# A nanobody on the Mannheimia terminase small subunit: replacements across CDR1, CDR2 and CDR3

The surface at stake is mostly helical. One part runs from the target's A45 to K61, with Y54 and F57 offering aromatic surface and N52, N58 and K61 offering polar groups. The other runs from G80 to N90, where L82 and W86 form a greasy patch edged by the charged E85 and the polar S89 and N90. The target is the terminase small subunit from Mannheimia, possibly a single domain of it. Terminases of this kind help viruses package their DNA.

The binder is a nanobody. Its CDR1 and CDR2 lie mainly against the L82 and W86 side, its CDR3 reaches Y54, F57, N58, K61 and W86, and several framework residues add contacts near N52 and Y54. Everything here, structures and outcomes alike, is computed: a model's own interface score supplies the verdicts, and nothing has been measured. Residues are numbered sequentially along each chain, not by an antibody scheme.

Target sequence: MPRIRTETLTEKQEAFCIAYLECGNILKAYQSVNTGSMKPHSMRARASEMMNDYRVFNELKQLIRARKAKGERLPKFRKGSLMAEWLESNNLKNDP

Starting nanobody: EVQLVESGGGLVQAGGSLRLSCVASGIDISNELLAWYRQPPGNERDWVATIFRSTLIYADSVKGRFTVSRDNAKNTLYLQMNSLEPEDTATYYCWDGDYDIWGQGTLVTVSS

Co-folded model of the target and the binder:
Amino acid sequence: MPRIRTETLTEKQEAFCIAYLECGNILKAYQSVNTGSMKPHSMRARASEMMNDYRVFNELKQLIRARKAKGERLPKFRKGSLMAEWLESNNLKNDP
Amino acid sequence: EVQLVESGGGLVQAGGSLRLSCVASGIDISNELLAWYRQPPGNERDWVATIFRSTLIYADSVKGRFTVSRDNAKNTLYLQMNSLEPEDTATYYCWDGDYDIWGQGTLVTVSS
């Protein structure tokens, strides 16, 4: 029988989403959930992979919309980043 | 109905090139967050590249070899794959991150 690809959000991915929405920094968020030792180049590559994982992006969308619905503020994301551009495109930025 | 359909996969020798296409229907992709993924045999899907507006982001394993692009007039996302290696063998999928939809995939096999 063909197996459907069922991929679920891991605990590490969930923790990354929470940390990223607290600090607005991909590398810092990844560092907070990474218990292993690795070289800085490898860490930046892994952090990018984490941020660009579809399960992570889907969770971030849900958390962001929930925070917006509660009137909560998001952290400042770096100008020109994927998250900053996506929030602007979807009218999900903080109110001035 | 929103659909994504990949094509362009096949058998290629190491060092070769392929261009994959992902044709969308039912949506206008011009402002969508789009990505390519690949699933090697027996493994989970790995992120390959993301395109959103002018932002292009690549996995470290494909930087300098793969290029993602978009043709809005044809409503099509592309992945140009150069300098292919056997470890690039996988089923390649396109993903629309705003709708959370996937294509059915196109198989790329890189022989040494």
């Amino acid at each position: 029988m063909p197996r459907i690809r069922t991929e679920t959000l891991t605990e590490k991915q969930e923790a990354f989403c929470i940390a990223y929405l607290e600090c607005g920094n991909i590398l810092k968020a990844y560092q907070s959930v990474n218990t292993g030792s690795m070289k800085p180049h490898s860490m930046r590559a892994r952090a990018s992979e984490m941020m660009n994982d579809y399960r992570v992006f889907n969770e971030l969308k849900q958390l962001i919309r929930a925070r917006k619905a509660k009137g909560e503020r998001l952290p400042k994301f770096r100008k020109g980043s994927l998250m900053a551009e996506w929030l602007e495109s979807n009218n999900l930025k903080n109110d001035p | 109905e929103v659909q994504l359909v990949e094509s362009g996969g096949g058998l290629v020798q190491a060092g070769g090139s392929l261009r994959l296409s992902c044709v969308a229907s039912g949506i206008d992709i011009s402002n969508e967050l789009l990505a390519w993924y690949r699933q090697p045999p027996g493994n989970e899907r790995d992120w390959v590249a993301t395109i959103f507006r002018s932002t292009l982001i690549y996995a470290d394993s494909v930087k300098g070899r793969f290029t993602v692009s978009r043709d809005n007039a044809k409503n099509t996302l592309y992945l140009q794959m150069n300098s292919l290696e056997p470890e690039d063998t996988a089923t390649y999928y396109c993903w629309d991150g705003d709708y959370d939809i996937w294509g059915q995939g196109t198989l790329v096999t890189v022989s040494s």

Each trial changes the best design so far, which at first is the starting nanobody.

## Trial 1: D100→G

Problem: D100 is an acidic residue in CDR3, and glycine would remove its side chain entirely. Rate D100→G: helps, hurts, or neutral?

Solution: Hurts, and by a large predicted margin, so the starting design stays the best. D100 hydrogen-bonds to the target's N58. With glycine, the model finds no placement it trusts. The likely reason is that glycine has no side chain with which to answer a polar asparagine.

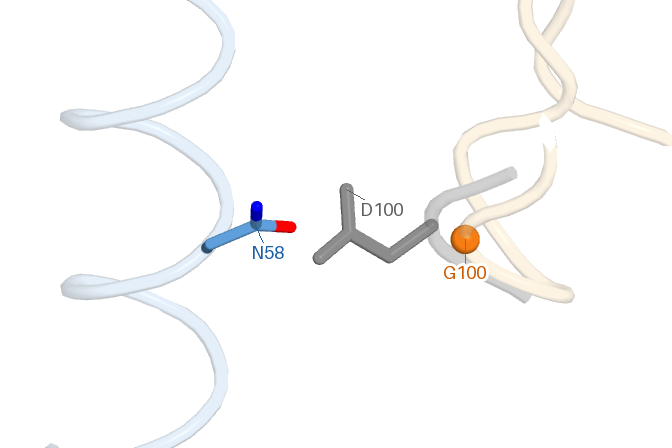
D100→G in close-up, with the old side chain in gray, the new residue in orange and the target's N58 in blue. Dashes in these pictures mark polar contacts in a single prediction; the description keeps to bonds found in a majority of the models.

## Trial 2: D98→M

Problem: D98 is also in CDR3. Methionine swaps its charge for a longer, greasy side chain. Would D98→M disrupt binding to the target?

Solution: Yes, the model expects much weaker binding, and D98 is kept. The aspartate hydrogen-bonds to the target's W86, while M98 packs against that same tryptophan. Elsewhere, the binder's I57 loses its packing on the target's L82. A greasy side chain probably suits this spot poorly because the target's polar K61 and N90 are close by.

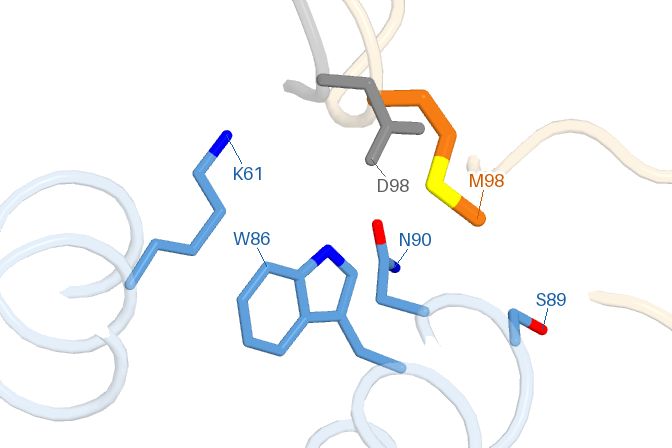
D98→M in close-up, with the target's K61, W86, S89 and N90.

## Trial 3: D100→Q

Problem: Back at D100, glutamine keeps a polar side chain but is longer and carries no charge. Is the D100→Q variant worth synthesizing if the goal is a design predicted to bind more tightly?

Solution: No, it is predicted to bind far worse, and the best design so far is unchanged. The aspartate's hydrogen bond to the target's N58 has no reliable successor, since the model cannot place the variant with confidence. Polarity alone seems not to be enough here; the shorter, charged side chain may fit better.

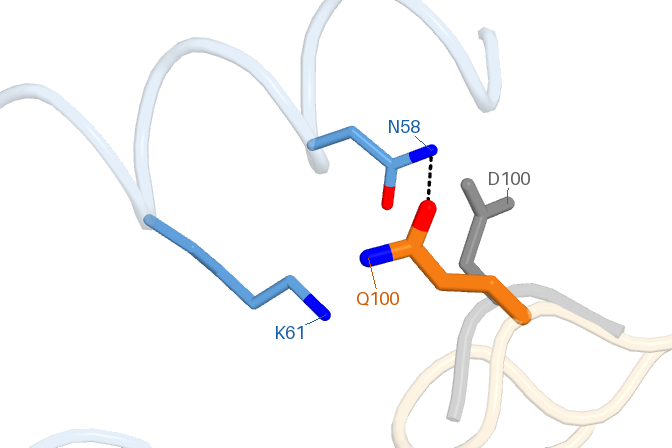
D100→Q in close-up, with the target's N58 and K61.

## Trial 4: D98→N

Problem: Asparagine is nearly the same size as aspartate and still polar, but neutral. Rate D98→N: helps, hurts, or neutral?

Solution: Helps, according to the prediction, and N98 is carried forward in the new best design so far. The contacts do not explain the gain. D98 hydrogen-bonds to the target's W86, whereas N98 shows only slight contact with the target's K61, W86 and N90. What can be said is that a compact polar side chain remains in polar surroundings.

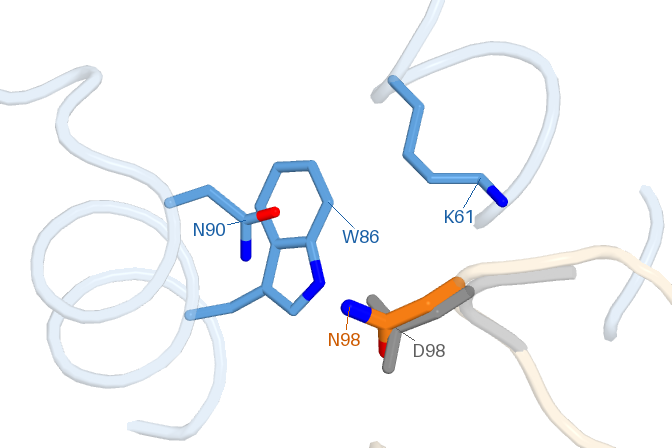
D98→N in close-up, with the target's K61, W86 and N90.

## Trial 5: W95→T

Problem: W95 is a large aromatic residue in CDR3, and threonine is small and partly polar. Would W95→T disrupt binding to the target?

Solution: Yes, severely, by the model's estimate, and W95 stays. The tryptophan packs against the target's Y54 and F57. Once it is threonine, no trustworthy placement emerges. Threonine presumably offers too little surface, and no aromatic ring, to cover two aromatic residues.

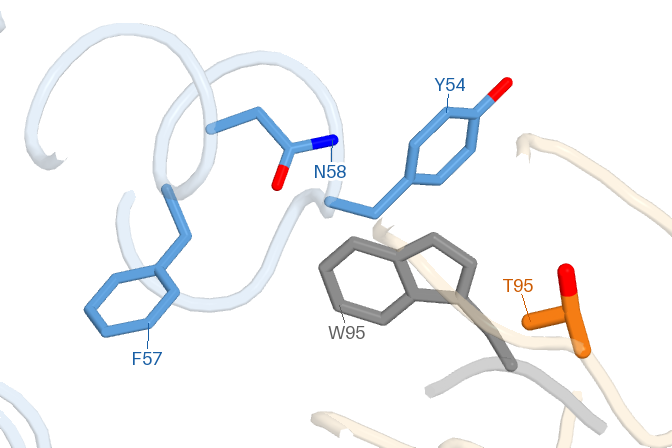
W95→T in close-up, with the target's Y54, F57 and N58.

## Trial 6: R53→A

Problem: R53 is a long, positively charged residue in CDR2. Alanine removes both the reach and the charge. Is the R53→A variant worth synthesizing if the goal is stronger predicted binding?

Solution: No, weaker binding is predicted, so the design with N98 remains the best. In that design R53 forms a salt bridge with the target's E85 and packs on the target's S89. A53 holds no lasting contact with the target, and the binder's L33 also stops packing on the target's W86. Losing a positive charge opposite an acidic residue is the likely cost.

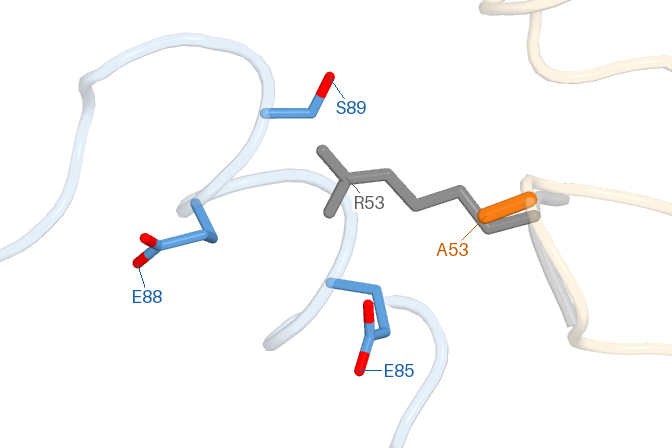
R53→A in close-up, with the target's E85, E88 and S89.

## Trial 7: L33→I

Problem: L33 is a greasy residue in CDR1. Isoleucine has the same size and the same character, but branches differently. Rate L33→I: helps, hurts, or neutral?

Solution: Hurts, with a large predicted drop, and L33 is retained. Its own contacts look the same before and after: both residues pack on the target's F57, L82 and W86. The one listed loss is elsewhere, where the binder's I57 no longer packs on the target's L82. That seems too little to account for so large a drop, though a difference in shape may contribute.

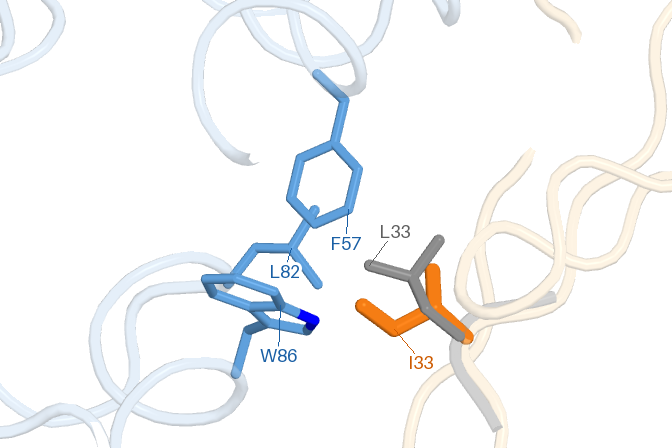
L33→I in close-up, with the target's F57, L82 and W86.

## Trial 8: T50→Q

Problem: T50 is a small CDR2 residue with both a polar and a greasy side. Glutamine is longer and more polar. Would T50→Q disrupt binding to the target?

Solution: Yes, strongly, in the model's view, and the best design so far keeps T50. The threonine hydrogen-bonds to the target's N52 and packs on the target's L82. With Q50 the model no longer commits to a placement. The extra length is a plausible culprit, as this spot seems to suit a small side chain.

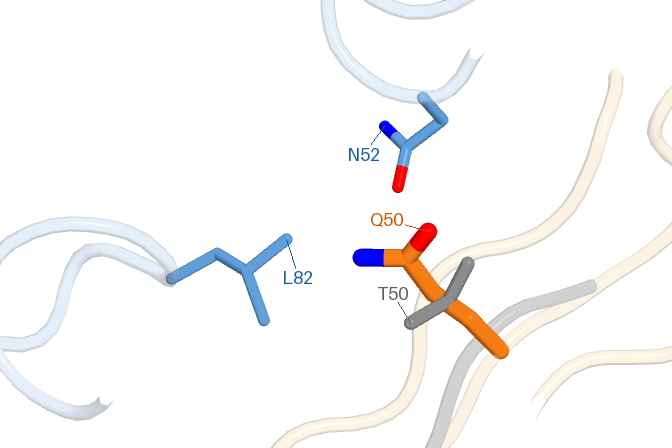
T50→Q in close-up, with the variant laid onto the earlier design's pose, and the target's N52 and L82.

## Trial 9: G97→E

Problem: G97 is a CDR3 glycine with no side chain. Glutamate adds a long, negatively charged one. Is the G97→E variant worth synthesizing if the goal is a design predicted to bind more tightly?

Solution: No, weaker binding is expected, and G97 is kept. The backbone of G97 hydrogen-bonds to the target's K61. E97 instead forms a salt bridge with the target's R46, in a different predicted pose. The new charge pairing does not make up for the change, perhaps because there is little room for a bulky side chain in the original arrangement.

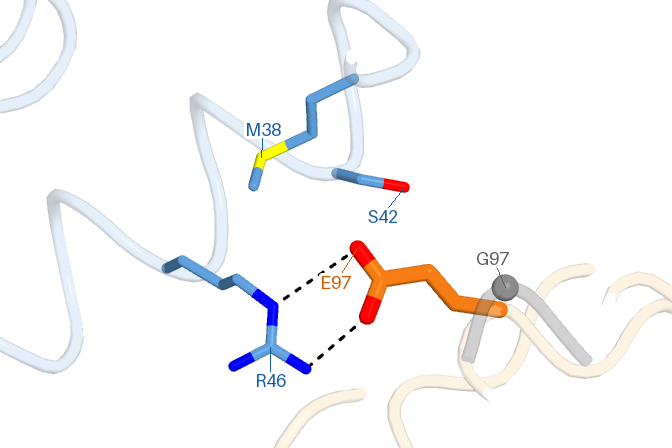
G97→E in close-up, with the old binder laid onto the new pose, and the target's M38, S42 and R46.

## Trial 10: G97→P

Problem: Proline at the same position adds a compact, greasy ring and no charge. Rate G97→P: helps, hurts, or neutral?

Solution: Hurts, and the predicted loss is large, so nothing is carried forward. P97 keeps the backbone hydrogen bond to the target's K61 and adds packing on the target's F57. Other binder residues gain too: R45 packs on the target's Y54, R53 forms a salt bridge with E88, and W95 packs on N58. Against that, L33 loses F57, F52 loses S89 and I57 loses L82. The added bulk may disturb these neighbors, though the contacts alone do not settle it.

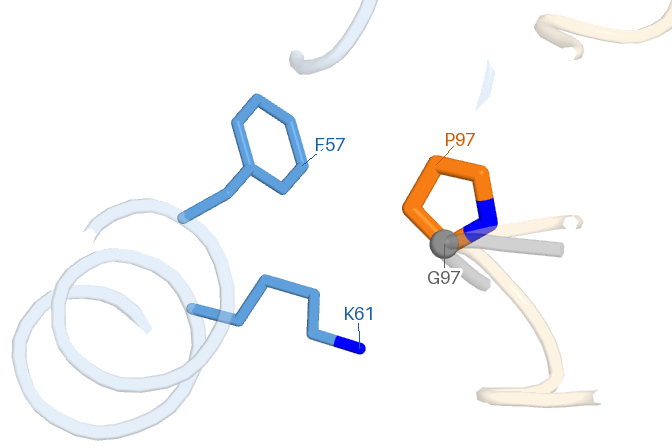
G97→P in close-up, with the target's F57 and K61.

## Trial 11: T55→P

Problem: T55 is a small residue in CDR2, and proline would put a rigid ring in its place. Would T55→P disrupt binding to the target?

Solution: Yes, a large loss is predicted, and T55 stays. Threonine and proline alike make only light contact with the target's G80, L82 and E85. The difference lies around them: the pose shifts, and the binder's L33, T50 and F52 lose packing on the target's W86, L82 and S89 respectively. Proline's stiffness may be what unsettles the loop.

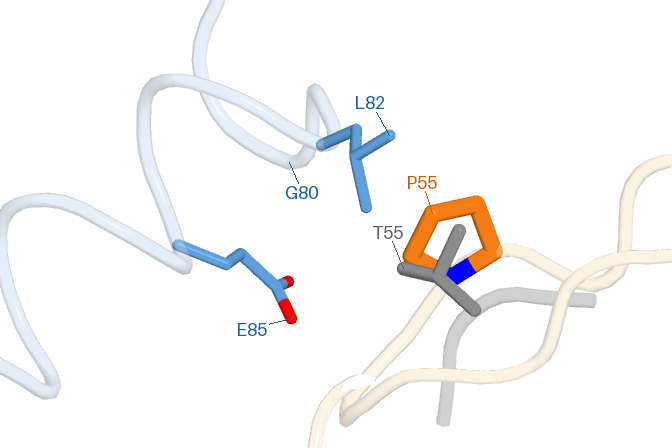
T55→P in close-up, with the target's G80, L82 and E85.

## Trial 12: N98→A

Problem: The best design so far has asparagine at 98. Alanine trims it to a small, nonpolar stub. Is the N98→A variant worth synthesizing if the goal is stronger predicted binding?

Solution: No, it is predicted to bind less well, and N98 remains. The asparagine lightly touches the target's K61, W86 and N90, while A98 grazes only K61. The binder's I57 also loses its packing on the target's L82. Alanine has no polar group to offer these neighbors, which probably counts against it.

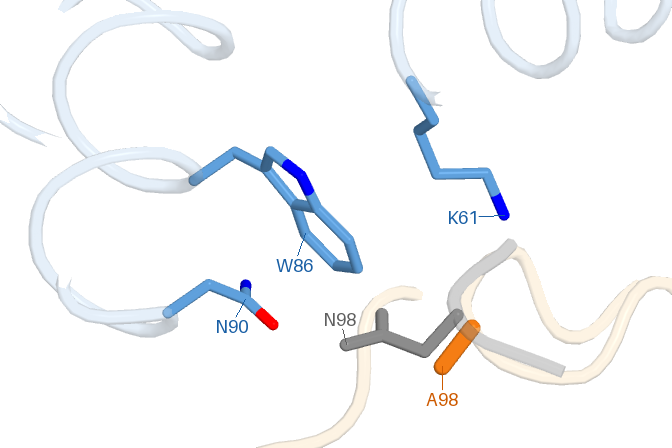
N98→A in close-up, with the target's K61, W86 and N90.

## Trial 13: W95→V

Problem: Valine at 95 is greasy, like tryptophan, but far smaller and not aromatic. Rate W95→V: helps, hurts, or neutral?

Solution: Hurts, again by a wide predicted margin, and W95 is kept. The packing on the target's Y54 and F57 has no dependable replacement, because the model is unsure where the variant sits. Greasiness by itself appears insufficient; size and aromatic character likely matter.

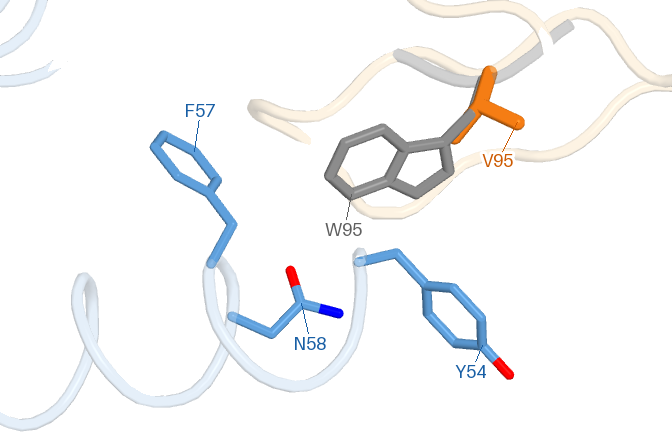
W95→V in close-up, with the variant laid onto the earlier design's pose, and the target's Y54, F57 and N58.

## Trial 14: F52→Y

Problem: F52 is an aromatic residue in CDR2. Tyrosine keeps the ring and adds a hydroxyl. Would F52→Y disrupt binding to the target?

Solution: Yes, binding is predicted to weaken, and F52 stays. The phenylalanine packs on the target's L82, E85, W86 and S89. Y52 keeps the first three and trades its packing on S89 for a hydrogen bond. Elsewhere the binder loses L33's packing on W86, R53's salt bridge with E85 and D60's hydrogen bond to H41. The polar hydroxyl may sit poorly in a largely greasy contact.

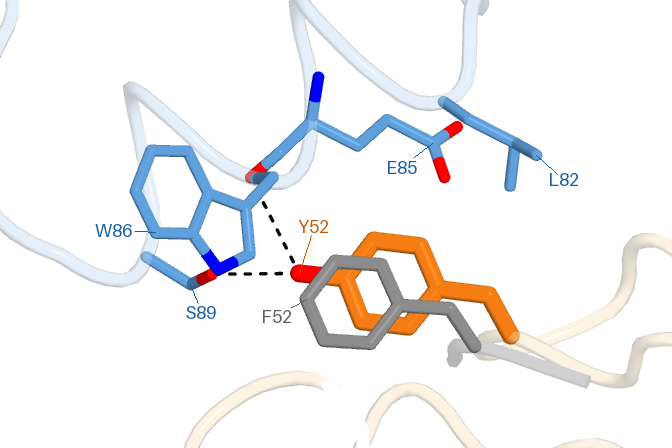
F52→Y in close-up, with the target's L82, E85, W86 and S89.

## Trial 15: F52→V

Problem: Valine at 52 stays greasy but gives up the ring and much of the size. Is the F52→V variant worth synthesizing if the goal is a design predicted to bind more tightly?

Solution: No, the model expects far weaker binding, and the best design so far stands. Rather than covering the target's L82, E85, W86 and S89, V52 packs on I18, A19 and E22 in a different pose. Valine is probably too small to hold the original patch as phenylalanine does.

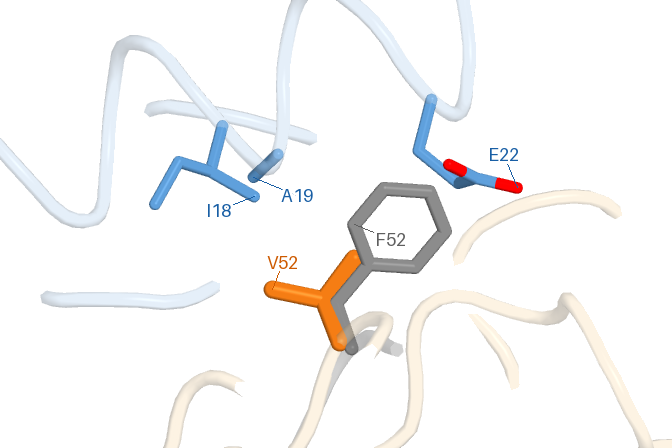
F52→V in close-up, with the old binder laid onto the new pose, and the target's I18, A19 and E22.

## Trial 16: T50→N

Problem: Asparagine at 50 is shorter than glutamine, but still larger and more polar than threonine. Rate T50→N: helps, hurts, or neutral?

Solution: Hurts, by prediction, and T50 is retained. N50 keeps the hydrogen bond to the target's N52 and packs on that residue as well, but gives up threonine's packing on the target's L82. The binder's L33 and I57 lose packing on W86 and L82 too. A larger, more polar side chain beside a greasy leucine is a likely drawback.

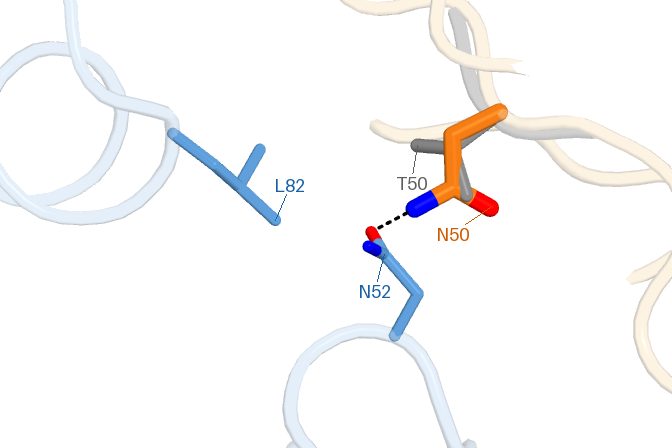
T50→N in close-up, with the target's N52 and L82.

## Trial 17: T55→M

Problem: Methionine at 55 is longer, flexible and greasy where threonine is short. Would T55→M disrupt binding to the target?

Solution: No, it is predicted to enhance binding, and M55 joins N98 in the new best design so far. T55 only brushes the target's G80, L82 and E85, whereas M55 packs on S81, L82 and E85. N98 gains a backbone hydrogen bond to K61 and a hydrogen bond to W86, and D100 now also packs on N58. T50 loses its packing on L82. The longer greasy side chain probably helps by covering more of the target's surface.

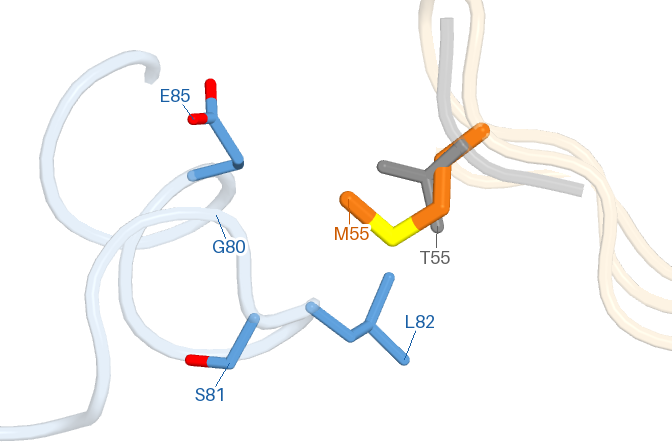
T55→M in close-up, with the target's G80, S81, L82 and E85.

## The final design

The overall best carries two replacements, D98→N and T55→M. It is predicted to bind far better than the starting nanobody, through an interface the model places with confidence.

Final nanobody: EVQLVESGGGLVQAGGSLRLSCVASGIDISNELLAWYRQPPGNERDWVATIFRSMLIYADSVKGRFTVSRDNAKNTLYLQMNSLEPEDTATYYCWDGNYDIWGQGTLVTVSS

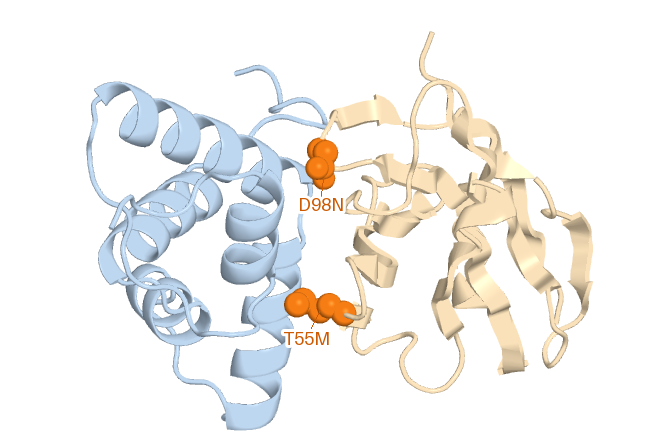
The whole final complex, with the target in pale blue, the binder in pale orange and the side chains that differ from the start as orange spheres.

## What this target wants from a binder

The predictions favor a greasy, well-filled contact over the target's L82 and W86. At 52, phenylalanine is preferred to both tyrosine and valine, which points to a full-sized ring without an added hydroxyl. At 33, leucine is preferred even to isoleucine, for reasons the contacts leave open. At 55, a long, flexible greasy side chain does better than threonine, while proline does much worse.

Against the target's Y54 and F57, position 95 calls for a large aromatic residue; threonine and valine both fail badly in the model. Around the edges, charge and polarity matter. An arginine at 53 suits the acidic E85, and aspartate at 100 suits N58 better than glycine or glutamine. At 98, a compact polar residue is favored, with asparagine ahead of aspartate, although why the neutral one wins is unclear.

Small residues have their place too. Threonine at 50 outranks asparagine and glutamine, both larger and more polar. Glycine at 97 outranks glutamate and proline, even though each of those makes new contacts of its own.

The things to avoid, then, are bulk at 50 and 97, a shrunken side chain at 52 or 95, proline at 55 or 97, and a purely greasy residue at 98. New contacts are also a poor guide on their own: several replacements gain a hydrogen bond, a salt bridge or fresh packing and are still predicted to bind less well.